# Designing a minibinder for a DUF6973 domain

The surface this binder covers is made of a helix, the loop leading into it and the edge of a neighbouring strand. It belongs to a DUF6973 domain-containing protein from Amycolatopsis, and the binder is a 93-residue miniprotein. Every structure and binding effect described here is computed, not measured, however believable it looks.

Target sequence: MRKGLLGLKEFADIRQDALHVAEGKFDGKGLTDGHADAFRHAYWNAMMTQRYGEEWARDFATAHERNPTSHHVPVAMDLHNNEVGRSIARANPDAGSEELANLVEQAVKDGKMVVIDKNDTLVSSSESPPGETRETKNEP

Starting binder: MIPKEAIELLDRLEKEGVKKAKFEVELDGKKYWARYNSSSKSLVLTLPSPSSPPSSPSKSSLKEYIPWVDEKTGKTYSLFLFEDGSIIIIPIN

Each design is compared with the reference, the best design up to that point, which at first is the starting binder. Substitutions are always in the binder.

## The strand edge and the helix face

What does S39K do? The binder's loop residue S39 touches the target's V123 and hydrogen-bonds to E127 and the backbone of S124.

Result: The modelled interface holds steady, and the reference stays. Lysine still touches V123 and E127 and bonds to S124 through its backbone, but the hydrogen bond to E127 goes. No salt bridge replaces it, so the opposite charges seem to offer little here.

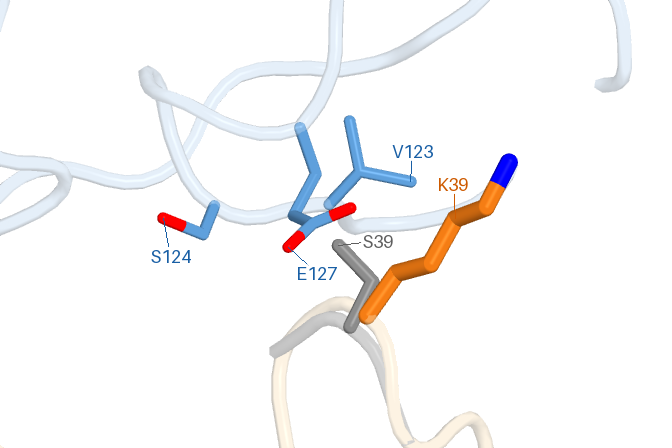
S39K beside the target's V123, S124 and E127, with the old side chain gray, the new one orange and target residues blue. Throughout, dashed lines are the polar contacts of just the one model drawn; the description keeps to bonds found in a majority of the models.

What happens with F80W and I88L together? Both lie in binder strands facing the target's helix, F80 against A76, L79 and H80, and I88 against H72, V73 and A76.

Result: The modelled interface deteriorates sharply. No reliable binding arrangement emerges, and this pair alone cannot show which substitution is responsible.

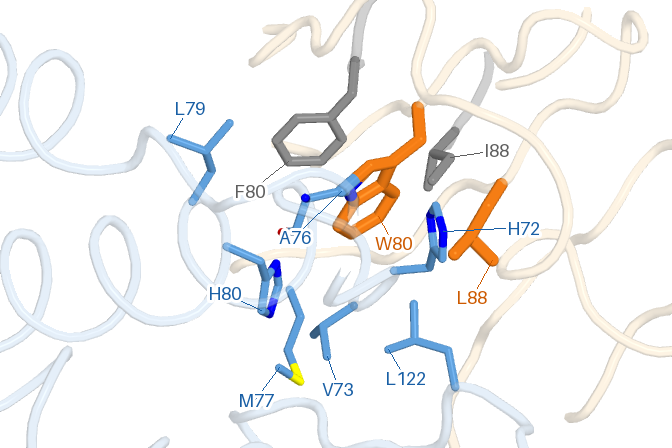
F80W and I88L with the target's H72, V73, A76, L79 and H80.

How does F80W fare alone? It puts a larger ring system where phenylalanine meets the target's A76, L79 and H80.

Result: Again the modelled interface deteriorates greatly, leaving the binder's placement uncertain. Tryptophan is enough to do this, probably because it is too bulky for the space over A76. The effect of I88L remains unknown.

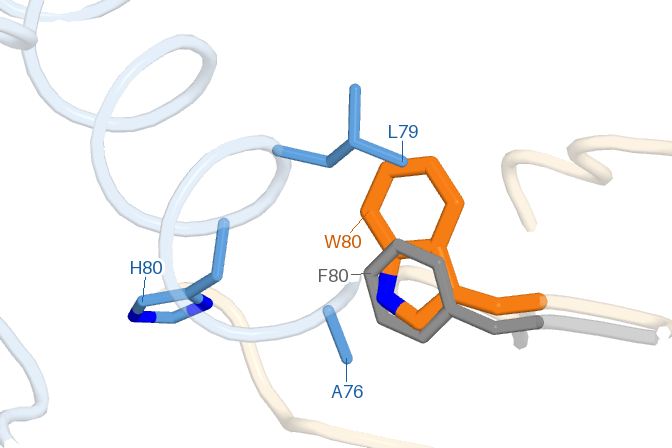
F80W with the target's A76, L79 and H80.

What about F80R, which replaces the same helix-facing ring with a long, positively charged chain?

Result: A large deterioration of the modelled interface follows, with no dependable pose. Arginine may be too long for this spot, and its charge would be costly to bury beside the target's A76 and L79.

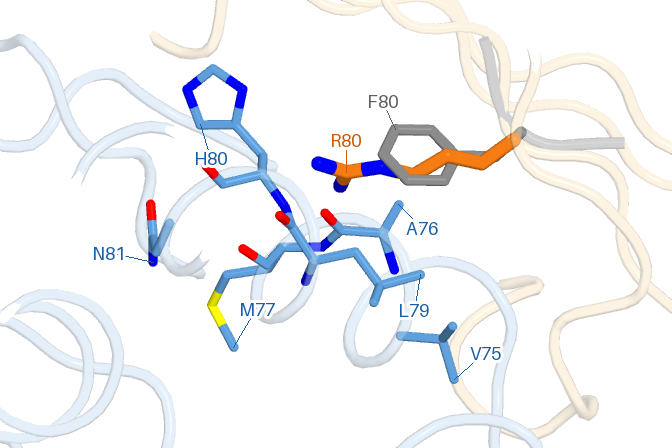
F80R, laid onto the earlier design's pose, near the target's A76, L79 and H80.

## The binder's loops and central sheet

Does S49L matter? The binder's S49 sits in a loop and makes no lasting contact with the target.

Result: The modelled interface is essentially unchanged, and the substitution is not kept. Leucine does not engage the target either, so its hydrophobic surface apparently has nothing to cover. Elsewhere, the backbone of binder S58 gains a hydrogen bond to target H72.

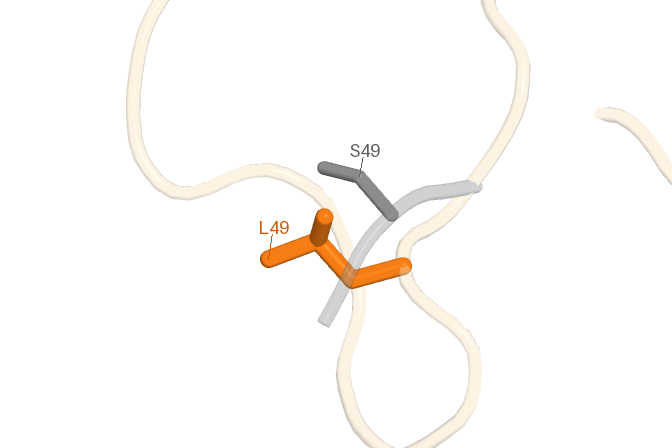
S49L, with no target residue close enough to be drawn.

What does F80D do? It puts a short, acidic side chain in place of the ring lying on the target's A76, L79 and H80.

Result: The modelled interface deteriorates severely, and the complex cannot be placed with confidence. Aspartate probably covers too little of the helix while bringing a charge into a largely nonpolar contact.

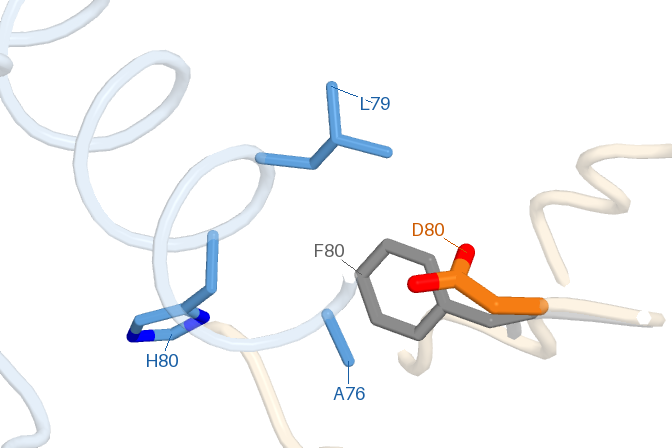
F80D, laid onto the earlier design's pose, near the target's A76, L79 and H80.

How does S40L fare? The binder's loop residue S40 nestles against the target's L122 and V123 and hydrogen-bonds to the backbone of L122.

Result: Here the modelled interface deteriorates heavily, and no trustworthy pose remains. Although the neighbours are hydrophobic, the site likely needs serine's small size and its hydroxyl, which can pair with an exposed strand backbone.

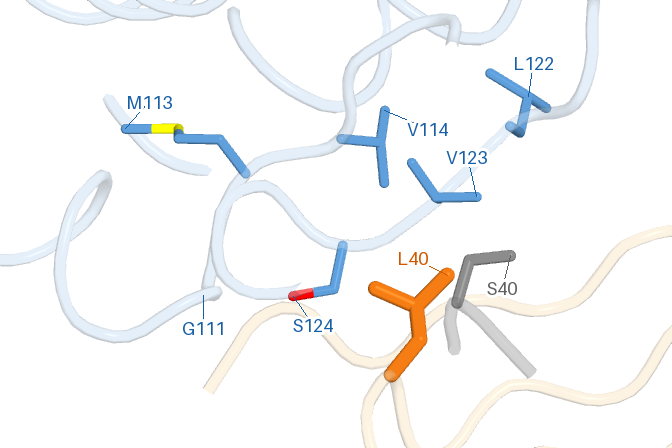
S40L with the target's V114, L122, V123 and S124.

What comes of S56Y and P57D together? Neither of these binder loop residues has a steady contact with the target.

Result: The modelled interface improves, and this design becomes the reference. Y56 lies against the target's V73, D120 and T121 and hydrogen-bonds to the backbone of L122. D57 touches the target's H71 and V73, bonding to H71 and to the backbone of H72 and V73. That backbone begins a helix, where free amide groups suit an aspartate. Binder S58 also bonds to H72, while binder N37 loses touch with T121. The loop now seems to link the helix and the strand, though the credit cannot be divided between the substitutions.

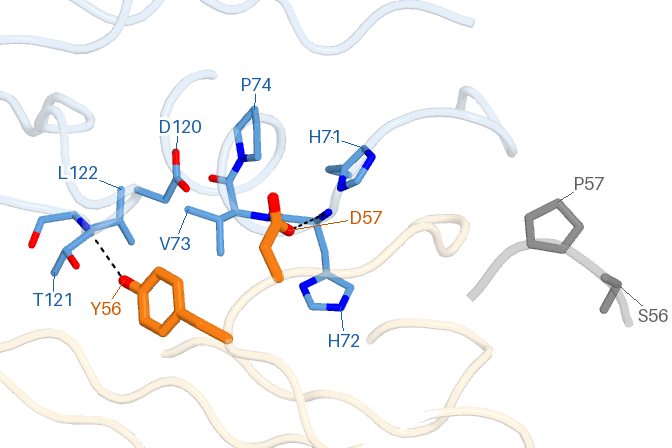
S56Y and P57D, with the old binder laid onto the new pose, among the target's H71, H72, V73, D120, T121 and L122.

What does Y56E do? It exchanges the tyrosine that spans the target's V73, D120, T121 and L122 for an acid.

Result: The modelled interface deteriorates. Glutamate only grazes the target's V73 and N119, and the bond to L122 disappears. Tyrosine's broad ring and terminal hydroxyl probably both help, and a negative charge may be unwelcome near D120.

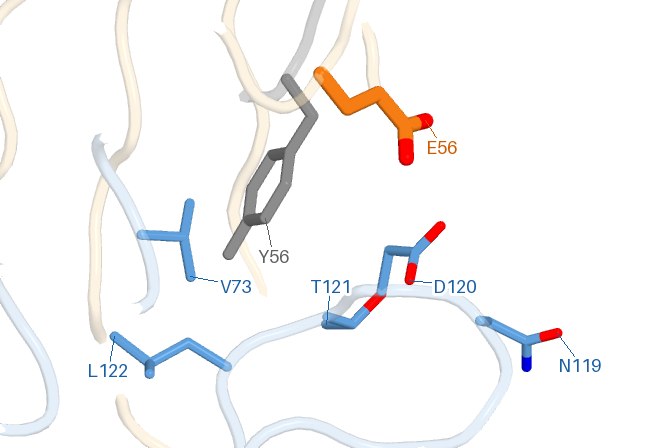
Y56E with the target's V73, N119, D120, T121 and L122.

And D57Y? The binder's aspartate bonds to the target's H71 and to the backbone of H72 and V73.

Result: There is no clear change in the modelled interface, so D57 stays. Tyrosine gives up those bonds but touches the target's H71, V73, P74, D120 and R134, bonding to R134 and the backbone of D120. One set of contacts appears to compensate for the other.

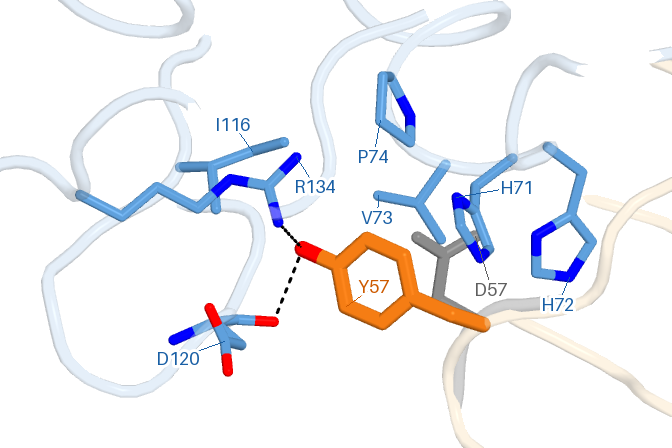
D57Y with the target's H71, H72, V73, P74, D120 and R134.

How does S40M fare, with a flexible nonpolar chain replacing the serine that bonds to the backbone of target L122?

Result: The modelled interface deteriorates, though the binder keeps a pose. Methionine reaches the target's V114, V123 and S124 but loses the L122 bond, and binder I90 parts from V114. A new salt bridge between binder D57 and target R134 does not make up the difference. As with leucine, extra bulk seems a poor trade for the hydroxyl.

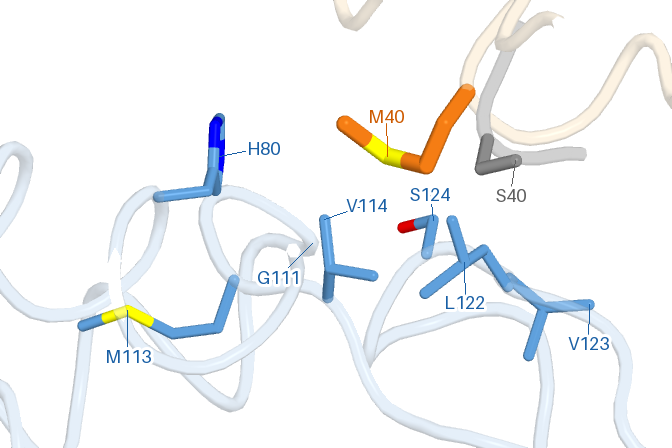
S40M with the target's V114, L122, V123 and S124.

## The binder's strands and tail

Does D70N matter? The binder's D70 lies in a strand and has no persistent target contact.

Result: The modelled interface improves, and N70 joins the reference. Asparagine makes no steady contact either, so the contacts do not explain the gain. Removing a negative charge may act indirectly.

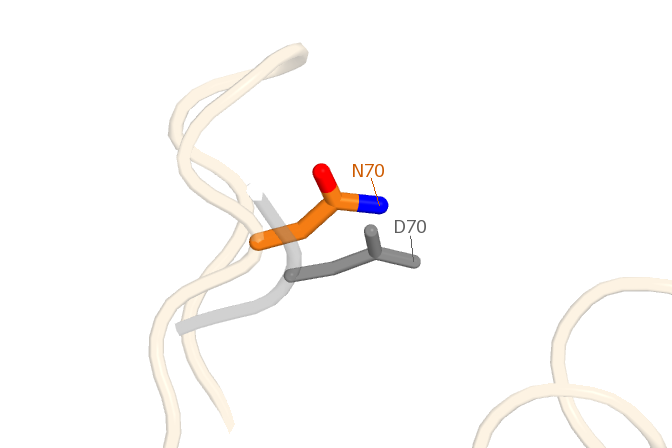
D70N, with no target residue near enough to be drawn.

What about I92Q? Near the binder's C terminus, I92 only brushes the target's H80 and E83.

Result: The modelled interface stays about level, and I92 is retained. Glutamine brushes the same residues, suggesting that this rim position is too loosely engaged for polarity to count for much.

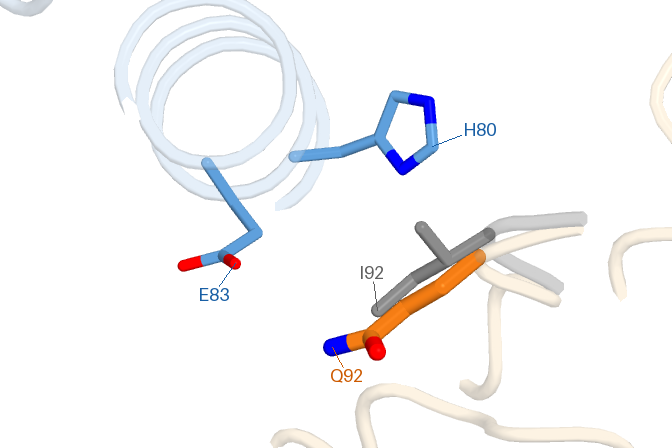
I92Q with the target's H80 and E83.

What does F82I do? The binder's strand residue F82 rests on the target's H72 and V75.

Result: The modelled interface deteriorates a great deal. Isoleucine keeps H72 but misses V75, and binder Y65 loses contact with target T62. Being hydrophobic is apparently not enough; the reach and flat face of the ring likely matter.

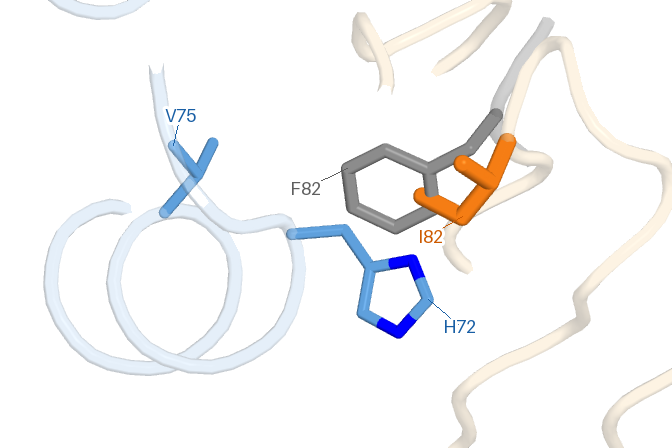
F82I with the target's H72 and V75.

## The target's loop and the helix that follows

How does K59Y fare? The binder's loop residue K59 lies along the target's T69 and H71.

Result: The modelled interface deteriorates, even though tyrosine keeps both contacts and adds target S70. The contacts give no clear reason. Lysine's charge or flexibility may suit this polar loop better.

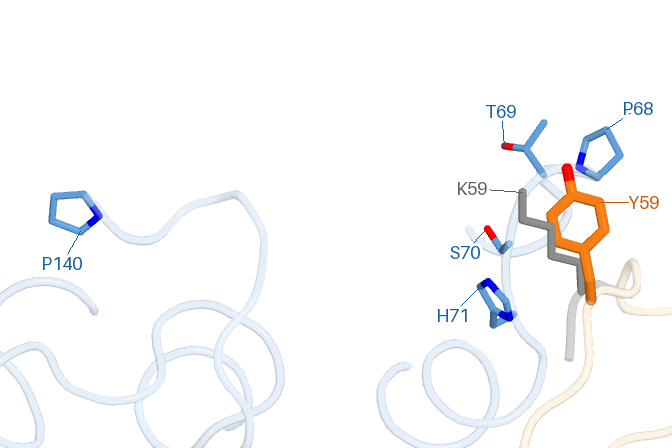
K59Y with the target's T69, S70 and H71.

And K59L, which puts a shorter, nonpolar side chain beside the target's T69 and H71?

Result: This too makes the modelled interface deteriorate. Leucine touches only H71, and the backbone of binder L62 loses its hydrogen bond to target R66. Both replacements remove a flexible, charged chain, which may be their shared drawback.

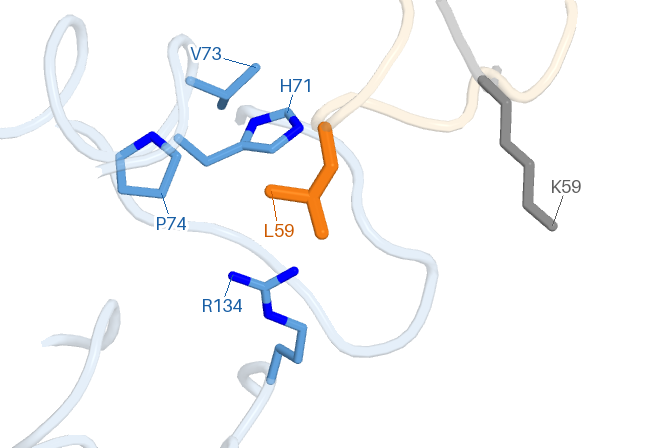
K59L, with the old binder laid onto the new pose, near the target's H71, V73, P74 and R134.

What comes of F80H? In the current reference, the binder's F80 covers the target's A76 and L79.

Result: The modelled interface improves, making this the new reference. Histidine keeps both contacts and adds a hydrogen bond to the backbone of A76. Binder Y65 leaves target T62 and bonds to target E83, and binder P67 meets target R58. A compact, probably neutral ring seems to fit where tryptophan, arginine and aspartate do not, although those were tested in the starting binder.

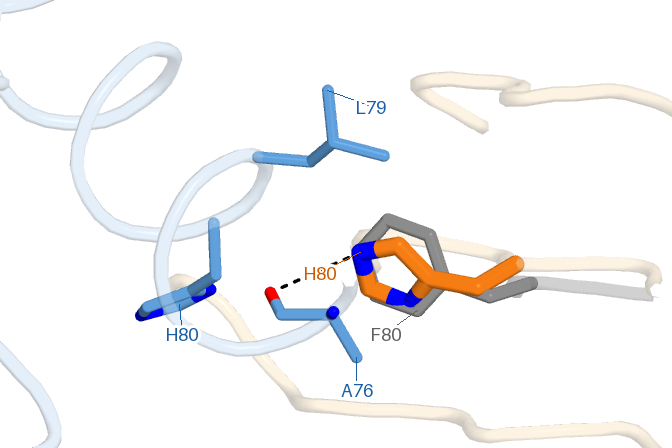
F80H with the target's A76, L79 and H80.

What does P67K do? The binder's strand residue P67 sits against the target's R58 and E83.

Result: The modelled interface deteriorates. Lysine forms a salt bridge with E83 but also comes close to the target's positively charged R90. Binder Y65 shifts its contacts and loses its E83 bond, while binder D57 and S60 lose bonds to target H71 and S70. Repulsion and the loss of proline's rigidity may outweigh the new ion pair.

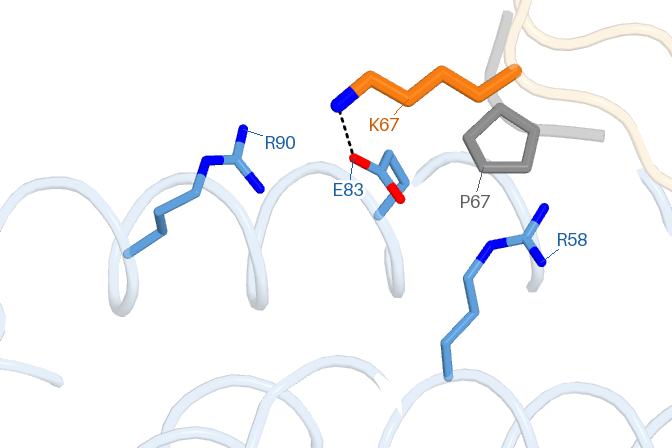
P67K with the target's R58, E83 and R90.

How does F82Q fare, with a polar, flexible side chain replacing the ring on the target's H72 and V75?

Result: The modelled interface deteriorates drastically, with no credible pose. Like isoleucine, glutamine lacks the aromatic face that this patch appears to need.

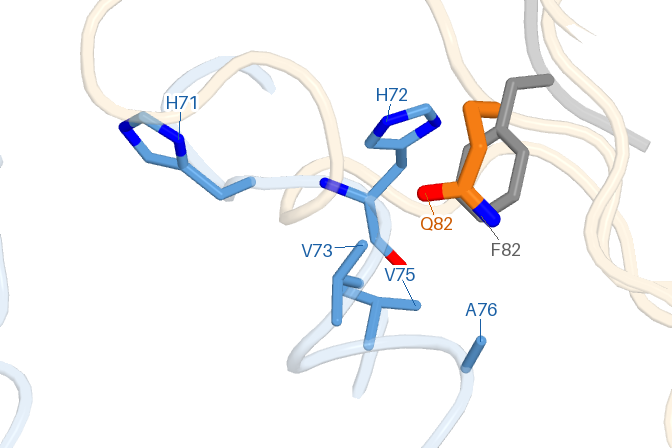
F82Q, laid onto the earlier design's pose, near the target's H72, V73, V75 and A76.

## What this target wants

The best design carries S56Y, P57D, D70N and F80H. Its modelled interface is far better than that of the starting binder and is predicted with confidence.

Final binder: MIPKEAIELLDRLEKEGVKKAKFEVELDGKKYWARYNSSSKSLVLTLPSPSSPPSYDSKSSLKEYIPWVNEKTGKTYSLHLFEDGSIIIIPIN

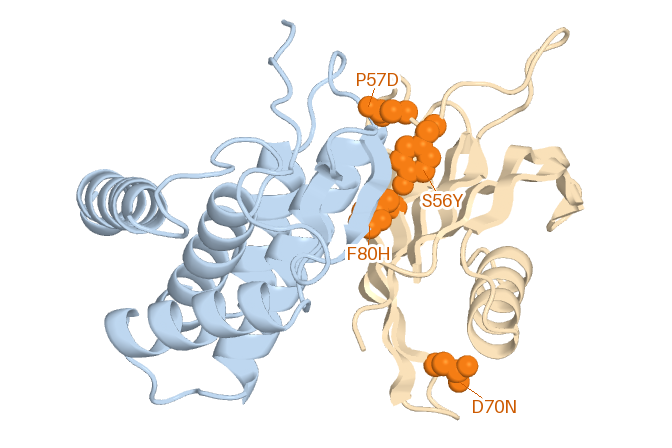
The whole final complex, with the target pale blue, the binder pale orange and the side chains that differ from the start as orange spheres.

Against the target's helix, the predictions favor rings of modest size: phenylalanine at binder position 82, over H72 and V75, and histidine ahead of phenylalanine at 80, over A76 and L79. The binder's I88 and I90 extend this contact, though neither is tested alone.

At the target's strand edge, they favor side chains that can hydrogen-bond to the backbone of L122, namely a small serine at binder position 40 and a tyrosine at 56. At binder position 57, aspartate and tyrosine do about equally well through different contacts. Lysine is preferred at 59, proline at 67 and, for unexplained reasons, asparagine at 70. The substitutions tried at 39, 49 and 92 make little difference.

The predictions weigh against tryptophan or charged residues at binder position 80, losing the ring at 82, bulky nonpolar groups at 40, glutamate at 56, and tyrosine or leucine at 59. They also discourage lysine at 67, where reaching the target's E83 brings it close to the target's R90.